# Designing a minibinder for a CAP-Gly domain-containing protein

The target is a CAP-Gly domain-containing protein from Micromonosporaceae.

Target sequence, possibly a single domain: MDRDDADRYPYRDRDLERVRPSELRVGDLVAHAGPAGSRMYCGDPVTFVAWAGFDPTWNCDTYRVEYRARWGEGYFVNPDRMHVYRVKTASEA

Starting binder sequence: PSLVEKVIKAMEEAIKENGLENDEKAQEILFIFKYYKDSMEDALGEMPGISDEKKIEMIFAFLGRQLESNGADEDTFELLDELKEKVKERVAAQ

Predicted complex (target, then binder):
Amino acid sequence: MDRDDADRYPYRDRDLERVRPSELRVGDLVAHAGPAGSRMYCGDPVTFVAWAGFDPTWNCDTYRVEYRARWGEGYFVNPDRMHVYRVKTASEA
Amino acid sequence: PSLVEKVIKAMEEAIKENGLENDEKAQEILFIFKYYKDSMEDALGEMPGISDEKKIEMIFAFLGRQLESNGADEDTFELLDELKEKVKERVAAQ
């Protein structure tokens, strides 16, 4: 992997914060990992967040989060206890 | 070590024993697992009264959910199931 990987995956661990799926808002950059072991991340803009039902196994609500990635649109449905990573905003720096 | 840490290590060992260190499917599963490691530790730690065996099932069900969202092929799901059984054996032997 090369310079194109660094351009595509510009974020590092220190640029990320853990958030609950329910805390995500449209326009937030949800972090996705690049090459295995690199600890480099891209930020994919969130396009949709909605409640997706209560999960009695995890004893919390679930949320469907849709995002736009370089390869196309993606999504996940997570129990709210299952934190994800968001790229920190400039106001947090 | 936490149960999640034991499961990740058991999975890494199972992958190594089967010569899968460079297998793309195995690496995808490990990648997702390590991405969610801290979240799993926190979430499962808040759920007392659930057996380790049940927690392992919940871990692998969640990994399957993520693979589904990523469009993983059937071979990847088959590998996930095989790894689940191998991990259960390794953790039970401890």

All structures here are computer models, and every effect on binding is predicted from them rather than measured.

## Helix 2 and the target's loops

Problem: Binder D42, on helix 2, forms a salt bridge with target R18. Is the D42->Y variant predicted to bind less well than the starting design, our current lead?

Solution: No, about as well. The tyrosine gives up the salt bridge and rests against target H83, so one contact may offset the other. Only improvements are carried forward, so the current lead stays.

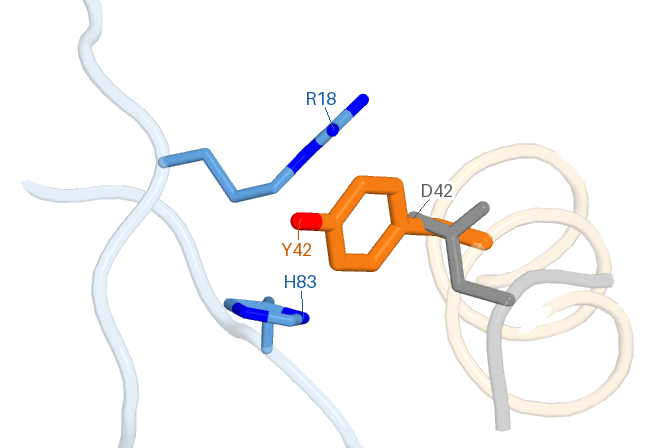
D42->Y near target R18 and H83, with the old side chain in gray, the new one in orange and target residues in blue. In every panel, a dashed line is a polar contact in that particular model; the text counts only contacts that most of the models share.

Problem: Farther along helix 2, binder L44 touches target W58, and binder E46 pairs with target R81. Does predicted binding survive L44->K and E46->I intact?

Solution: No, it weakens sharply. The isoleucine reaches target W58 and R81, but the lysine finds no stable partner, and binder M47 also loses the tryptophan. A charge may suit this aromatic patch poorly, though the missing salt bridge could matter too.

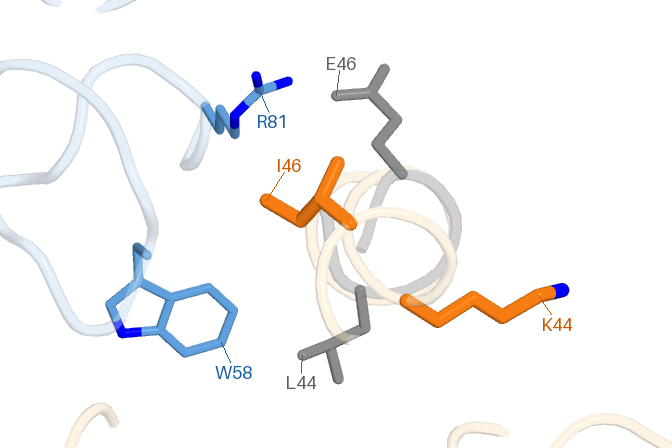
L44->K and E46->I beside target W58 and R81.

Problem: Binder S39, on helix 2, touches target M82 and H83 and hydrogen-bonds to the latter's backbone, while binder L44 meets target W58. Up, down or flat: where do S39->A and L44->N send predicted binding?

Solution: Far down. Alanine keeps both neighbors but lacks the hydroxyl for that bond, and asparagine lets go of the tryptophan. A hydrogen bond to target N78 and the salt bridge to target R81 also vanish. Either replacement could be responsible.

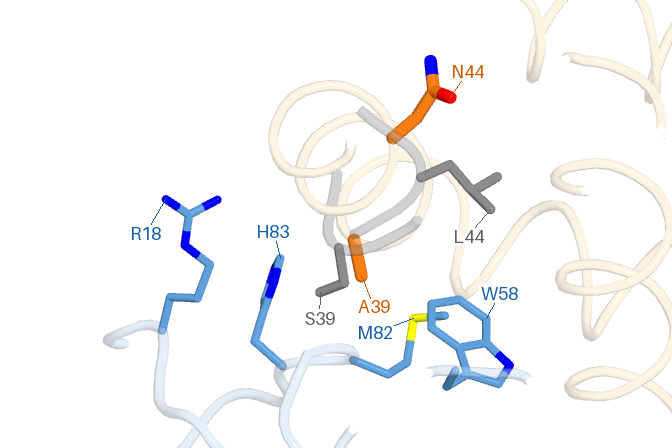
S39->A and L44->N with target R18, W58, M82 and H83.

## The target's strands and its W58 patch

Problem: Binder D38, on helix 2, grazes target R18 and Y85, and binder S69, on helix 3, lies against target Y75. If my budget covers only predicted improvements, does D38->G with S69->L qualify?

Solution: It doesn't; computed binding drops steeply. Glycine holds no contact, leucine moves to target V77, and hydrogen bonds to target A31 and N78 disappear. Glycine may loosen its helix, or the larger leucine may disturb the fit.

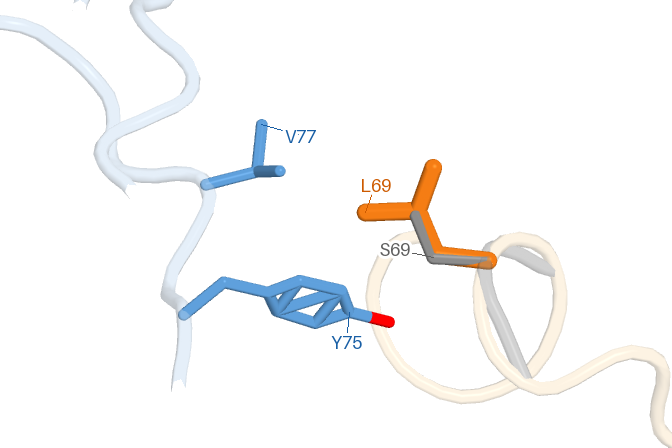
S69->L near target Y75 and V77, with the old binder overlaid on the new pose.

Problem: Say we engineer L44->I alone into the binder, changing the leucine that leans on target W58. Gain, loss or no real change in predicted binding?

Solution: No real change, so leucine stays. Isoleucine keeps the tryptophan contact that lysine and asparagine lose. This suggests that hydrophobic character matters more here than exact shape, although both polar replacements come with a second change.

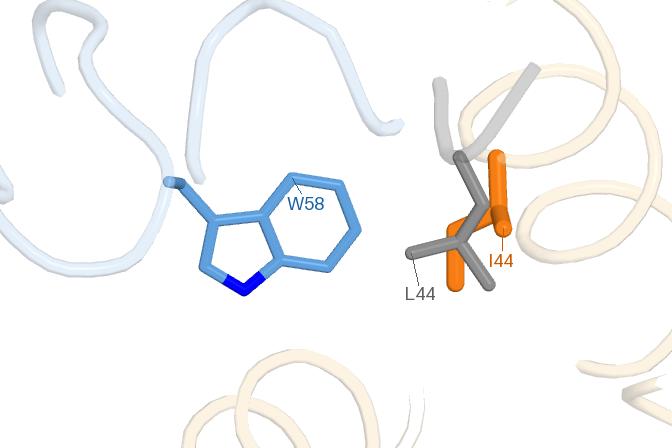
L44->I against target W58.

Problem: Binder S69 sits against target Y75. Is the S69->N variant likely to gain or lose affinity?

Solution: It is predicted to lose affinity. Asparagine leaves the tyrosine and only brushes target V77 and N78. Leucine also abandons that ring, so a small side chain may fit this part of helix 3 best.

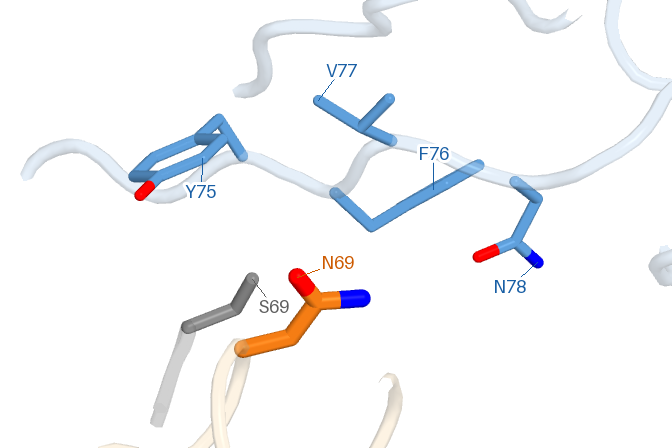
S69->N beside target Y75, F76, V77 and N78.

## Around target M82

Problem: Binder S39 and M40 both touch target M82, and the serine also bonds to the backbone of target H83. Is the variant with S39->R and M40->A expected to bind less well than the current lead?

Solution: Yes, less well. Arginine still meets target M82, but alanine hardly reaches it. The binder shifts, gaining contacts that include a salt bridge from its E46 to target R18, while losing hydrogen bonds to target A31, N78 and H83. The gains apparently fall short of the losses.

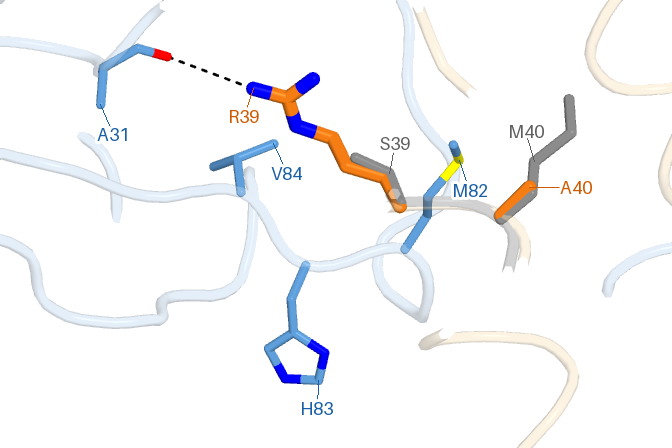
S39->R and M40->A near target A31, M82, H83 and V84, with the old binder overlaid on the new pose.

Problem: Binder S39 bonds to the backbone of target H83, and binder E46 bridges to target R81. Does modelled binding survive S39->Y and E46->L intact?

Solution: Yes, roughly intact, and the current lead stays. In a shifted pose, tyrosine bonds to the backbone of target A31 and touches target M82 and V84, while leucine skims target R18 and H83. New hydrogen bonds to target Y85 and T57 may help offset the polar contacts lost.

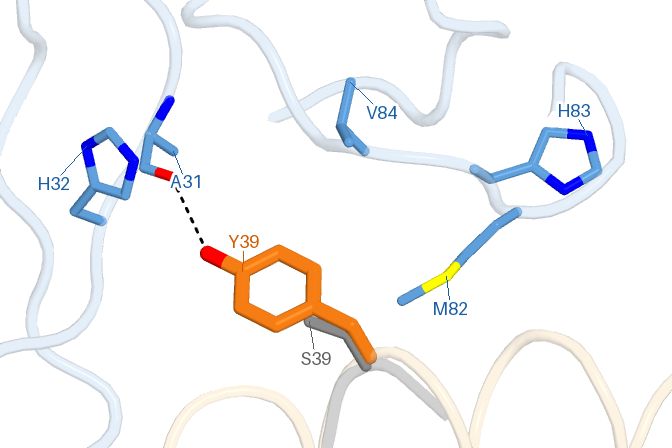
S39->Y near target A31, M82, H83 and V84, with the old binder overlaid on the new pose.

Problem: Binder M40 touches target M82, while binder A61, on helix 3, has no lasting contact. Do M40->L and A61->H move predicted binding up, move it down or leave it flat?

Solution: Up, and this variant becomes the current lead. Leucine spans target W58 and M82, while histidine hydrogen-bonds to target D55 and rests on target T57. Broader hydrophobic cover and a new polar partner plausibly outweigh losses elsewhere, including the bond from binder Y36 to target N78. Neither replacement can take the credit alone.

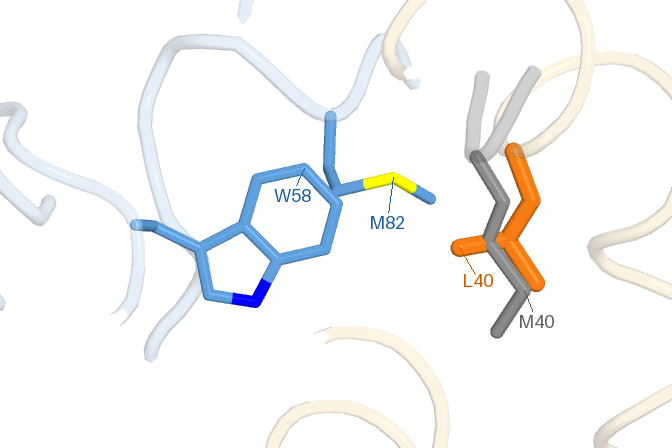
M40->L with target W58 and M82.

## The patches at target A33 and D55

Problem: In the current lead, binder F31 on helix 2 has no consistent target contact. On a budget reserved for predicted gains, does F31->Y qualify?

Solution: It doesn't; computed binding is flat. Tyrosine bonds to the backbone of target G34 and touches target A36. A hydrogen bond to this loop may do little more than replace one with water.

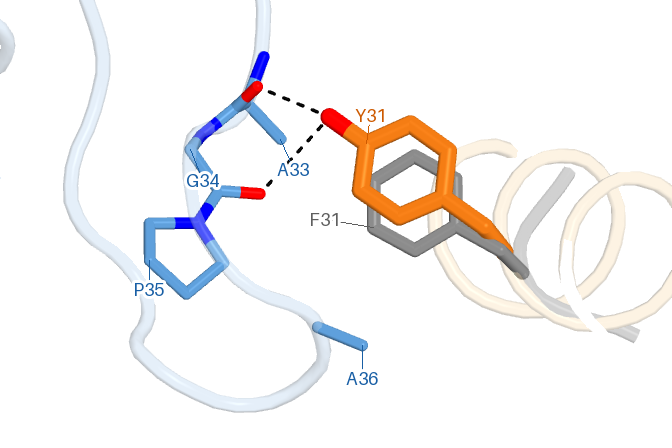
F31->Y beside target A33, G34, P35 and A36.

Problem: Binder R65, on helix 3, forms a salt bridge with target D55 and lies along target V77 and P79. Say we introduce R65->E: is the prediction gain, loss or no real change?

Solution: A large loss. Glutamate finds no partner, and binder H61 loses hold of target D55 and T57. The likely cause is that a negative charge now faces the aspartate, turning attraction into repulsion and unsettling the neighboring contacts.

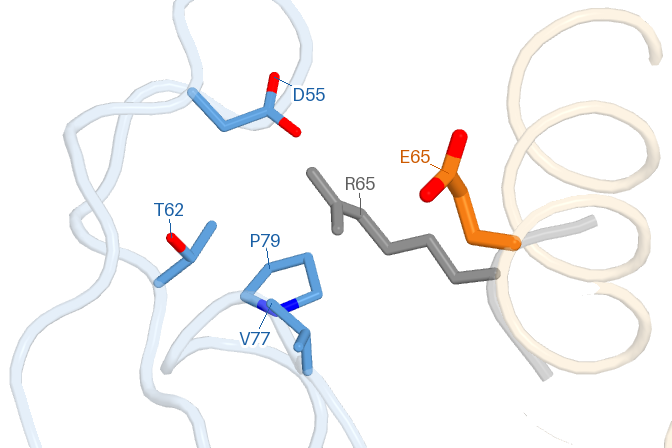
R65->E near target D55, T62, V77 and P79.

Problem: Binder Y35, on helix 2, rests on target A33. Should we expect the Y35->F variant to gain or lose affinity?

Solution: It is predicted to gain, and becomes the current lead, keeping binder L40 and H61. Phenylalanine holds target A33 and adds target Y41, while binder S39 and A43 regain target M82 and R81, respectively. The tyrosine's original hydrogen bond to target A31 is already absent in the previous lead, so dropping the hydroxyl may spare the cost of burying an unpaired polar group.

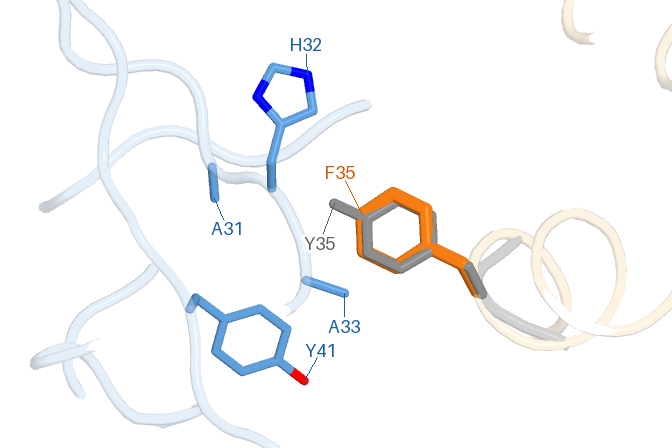
Y35->F with target A31, H32, A33 and Y41.

Problem: Binder D38 just brushes target Y85, while binder H61 engages target D55 and T57. Is the variant with D38->M and H61->T predicted to bind less well than the current lead?

Solution: Yes, far less well. Methionine only grazes target R18, threonine holds nothing, and binder F62 loses target N78. Threonine is probably too short to do the histidine's job, though the methionine may share the blame.

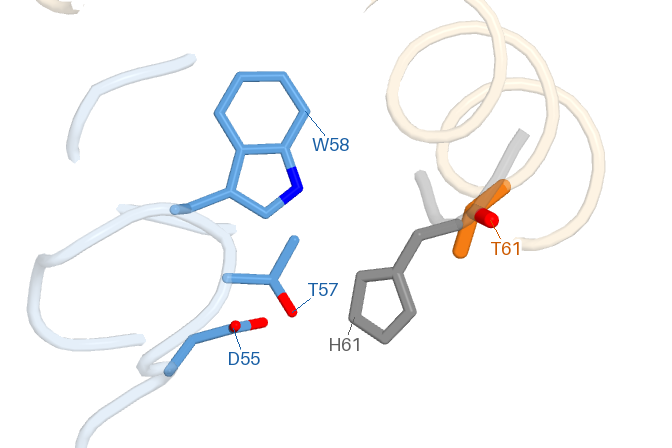
H61->T near target D55, T57 and W58.

## The hydrophobic center and its rim

Problem: Binder Y36 touches target M82, and binder L40 touches both target M82 and W58. Does predicted binding survive Y36->Q and L40->P intact?

Solution: No, it weakens greatly. Glutamine makes no lasting contact, and proline keeps only target M82. Proline lacks the backbone NH that a helix uses for hydrogen bonding, so a distorted helix 2 may compound the loss of hydrophobic surface.

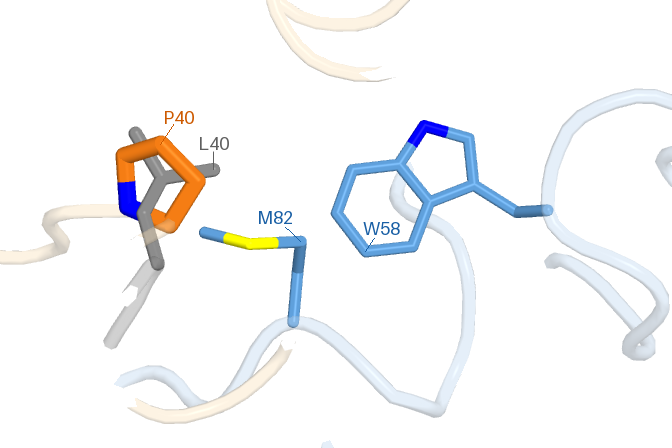
L40->P beside target W58 and M82.

Problem: Binder F35 contacts target A33 and Y41. Binder M58, on helix 3, lies against target T57 and W58, and its backbone bonds to that tryptophan. Up, down or flat for predicted binding with F35->L and M58->Y?

Solution: Far down. The modelled complex has no reliable arrangement, so contacts cannot explain the result or separate the two replacements.

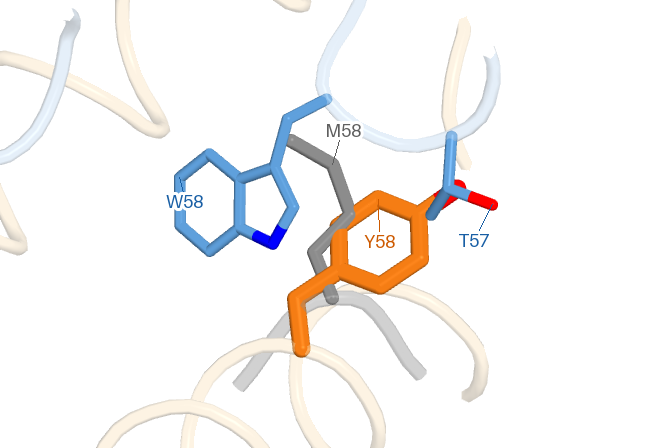
Binder M58->Y with target T57 and W58.

Problem: Binder A43, on helix 2, nestles against target W58 and R81. If I can afford only variants expected to bind better, does A43->Y make the cut?

Solution: It doesn't; predicted binding falls heavily. The binder's placement is too uncertain to read contacts from. One plausible guess is that a tyrosine ring cannot fit where a methyl group sits.

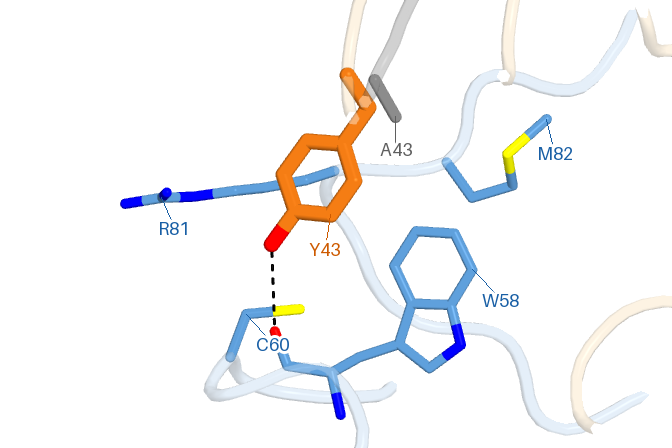
A43->Y near target W58, C60, R81 and M82.

Problem: Binder D38 skims target Y85, while binder S39 touches target M82 and bonds to the backbone of target H83. Say we build in D38->N and S39->D. Gain, loss or no real change?

Solution: A predicted loss. Asparagine has no stable partner, and the new aspartate bonds to target Y85 instead of the serine's partners. Binder F31, Y36 and A43 each lose a contact too, suggesting that the new bond comes at the expense of helix 2's overall fit.

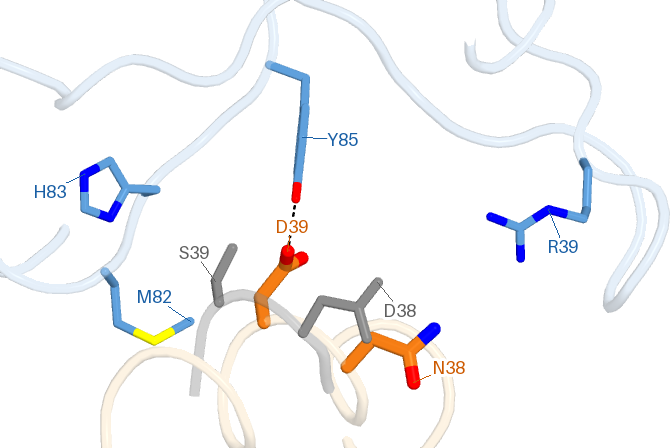
Binder D38->N and S39->D with target R39, M82, H83 and Y85.

Problem: Binder F35 sits against target A33 and Y41, and binder R65 pairs with target D55. Is the variant with F35->N and R65->V likely to gain or lose affinity?

Solution: It is predicted to lose a great deal. Asparagine disengages, and valine touches target V77 but cannot form a salt bridge. New contacts elsewhere, including a bond from binder Q66 to the backbone of target V77, apparently cannot make up for losing both ring and charge.

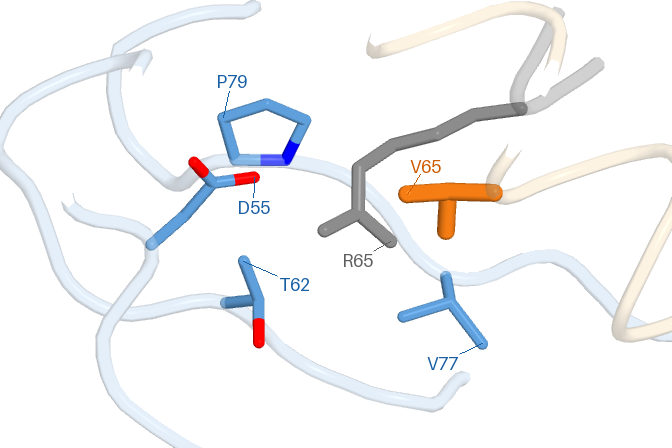
R65->V near target D55, T62, V77 and P79.

Problem: Binder M58 contacts target T57 and W58, with a backbone hydrogen bond to the latter. Is the M58->W variant predicted to bind less well than the current lead?

Solution: Yes, much less well. The binder's new tryptophan keeps all those contacts, so they do not explain the drop. A rigid ring may fit less comfortably than flexible methionine, which would also agree with the variant carrying tyrosine here.

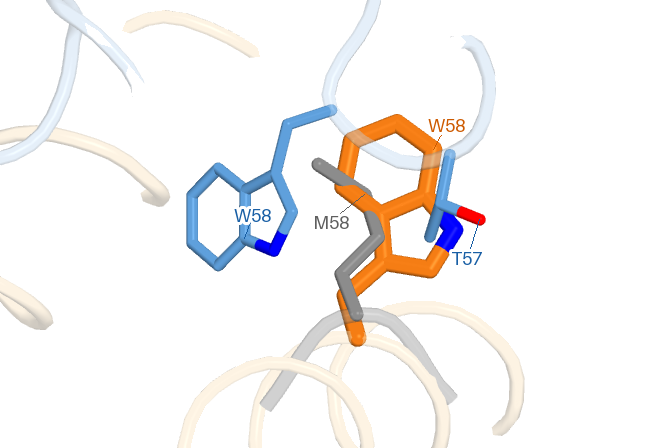
Binder M58->W against target T57 and W58.

## The whole interface

The best design carries M40->L, A61->H and Y35->F. It is predicted to bind far better than the starting design, and its interface is modelled with confidence.

Final binder sequence: PSLVEKVIKAMEEAIKENGLENDEKAQEILFIFKFYKDSLEDALGEMPGISDEKKIEMIFHFLGRQLESNGADEDTFELLDELKEKVKERVAAQ

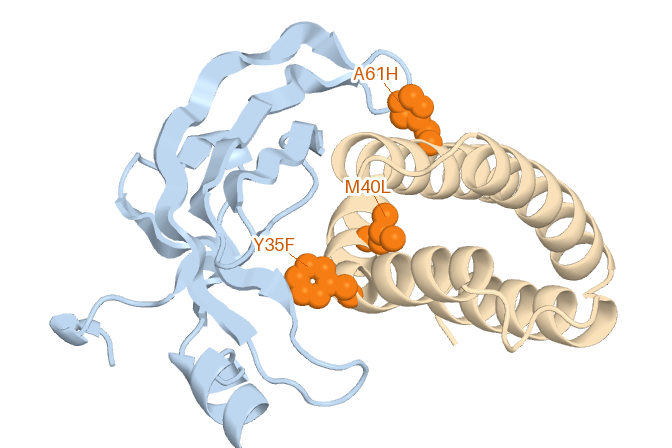
The final complex, with the target in pale blue, the binder in pale orange and the side chains changed from the start as orange spheres.

The predictions favor hydrophobic cover over target W58 and M82, supplied by binder Y36, L40, A43, L44, M47, M58 and F62. Size appears to matter: binder position 43 favors small alanine over tyrosine, position 58 favors methionine over a large ring, and position 44 accepts leucine or isoleucine. At binder position 35, facing target A33 and Y41, phenylalanine does best.

Among polar contacts, the predictions favor binder H61 and a positive R65 facing target D55, with small serines at binder positions 39 and 69. There is some freedom: binder positions 31 and 42 tolerate tyrosine, as does 39 when paired with E46->L.

The models argue against a negative charge facing target D55 and against bulky rings at binder positions 43 and 58. Less certainly, because those replacements come in pairs, they also disfavor glycine or proline within helix 2 and polar side chains in place of binder F35, Y36 or L44.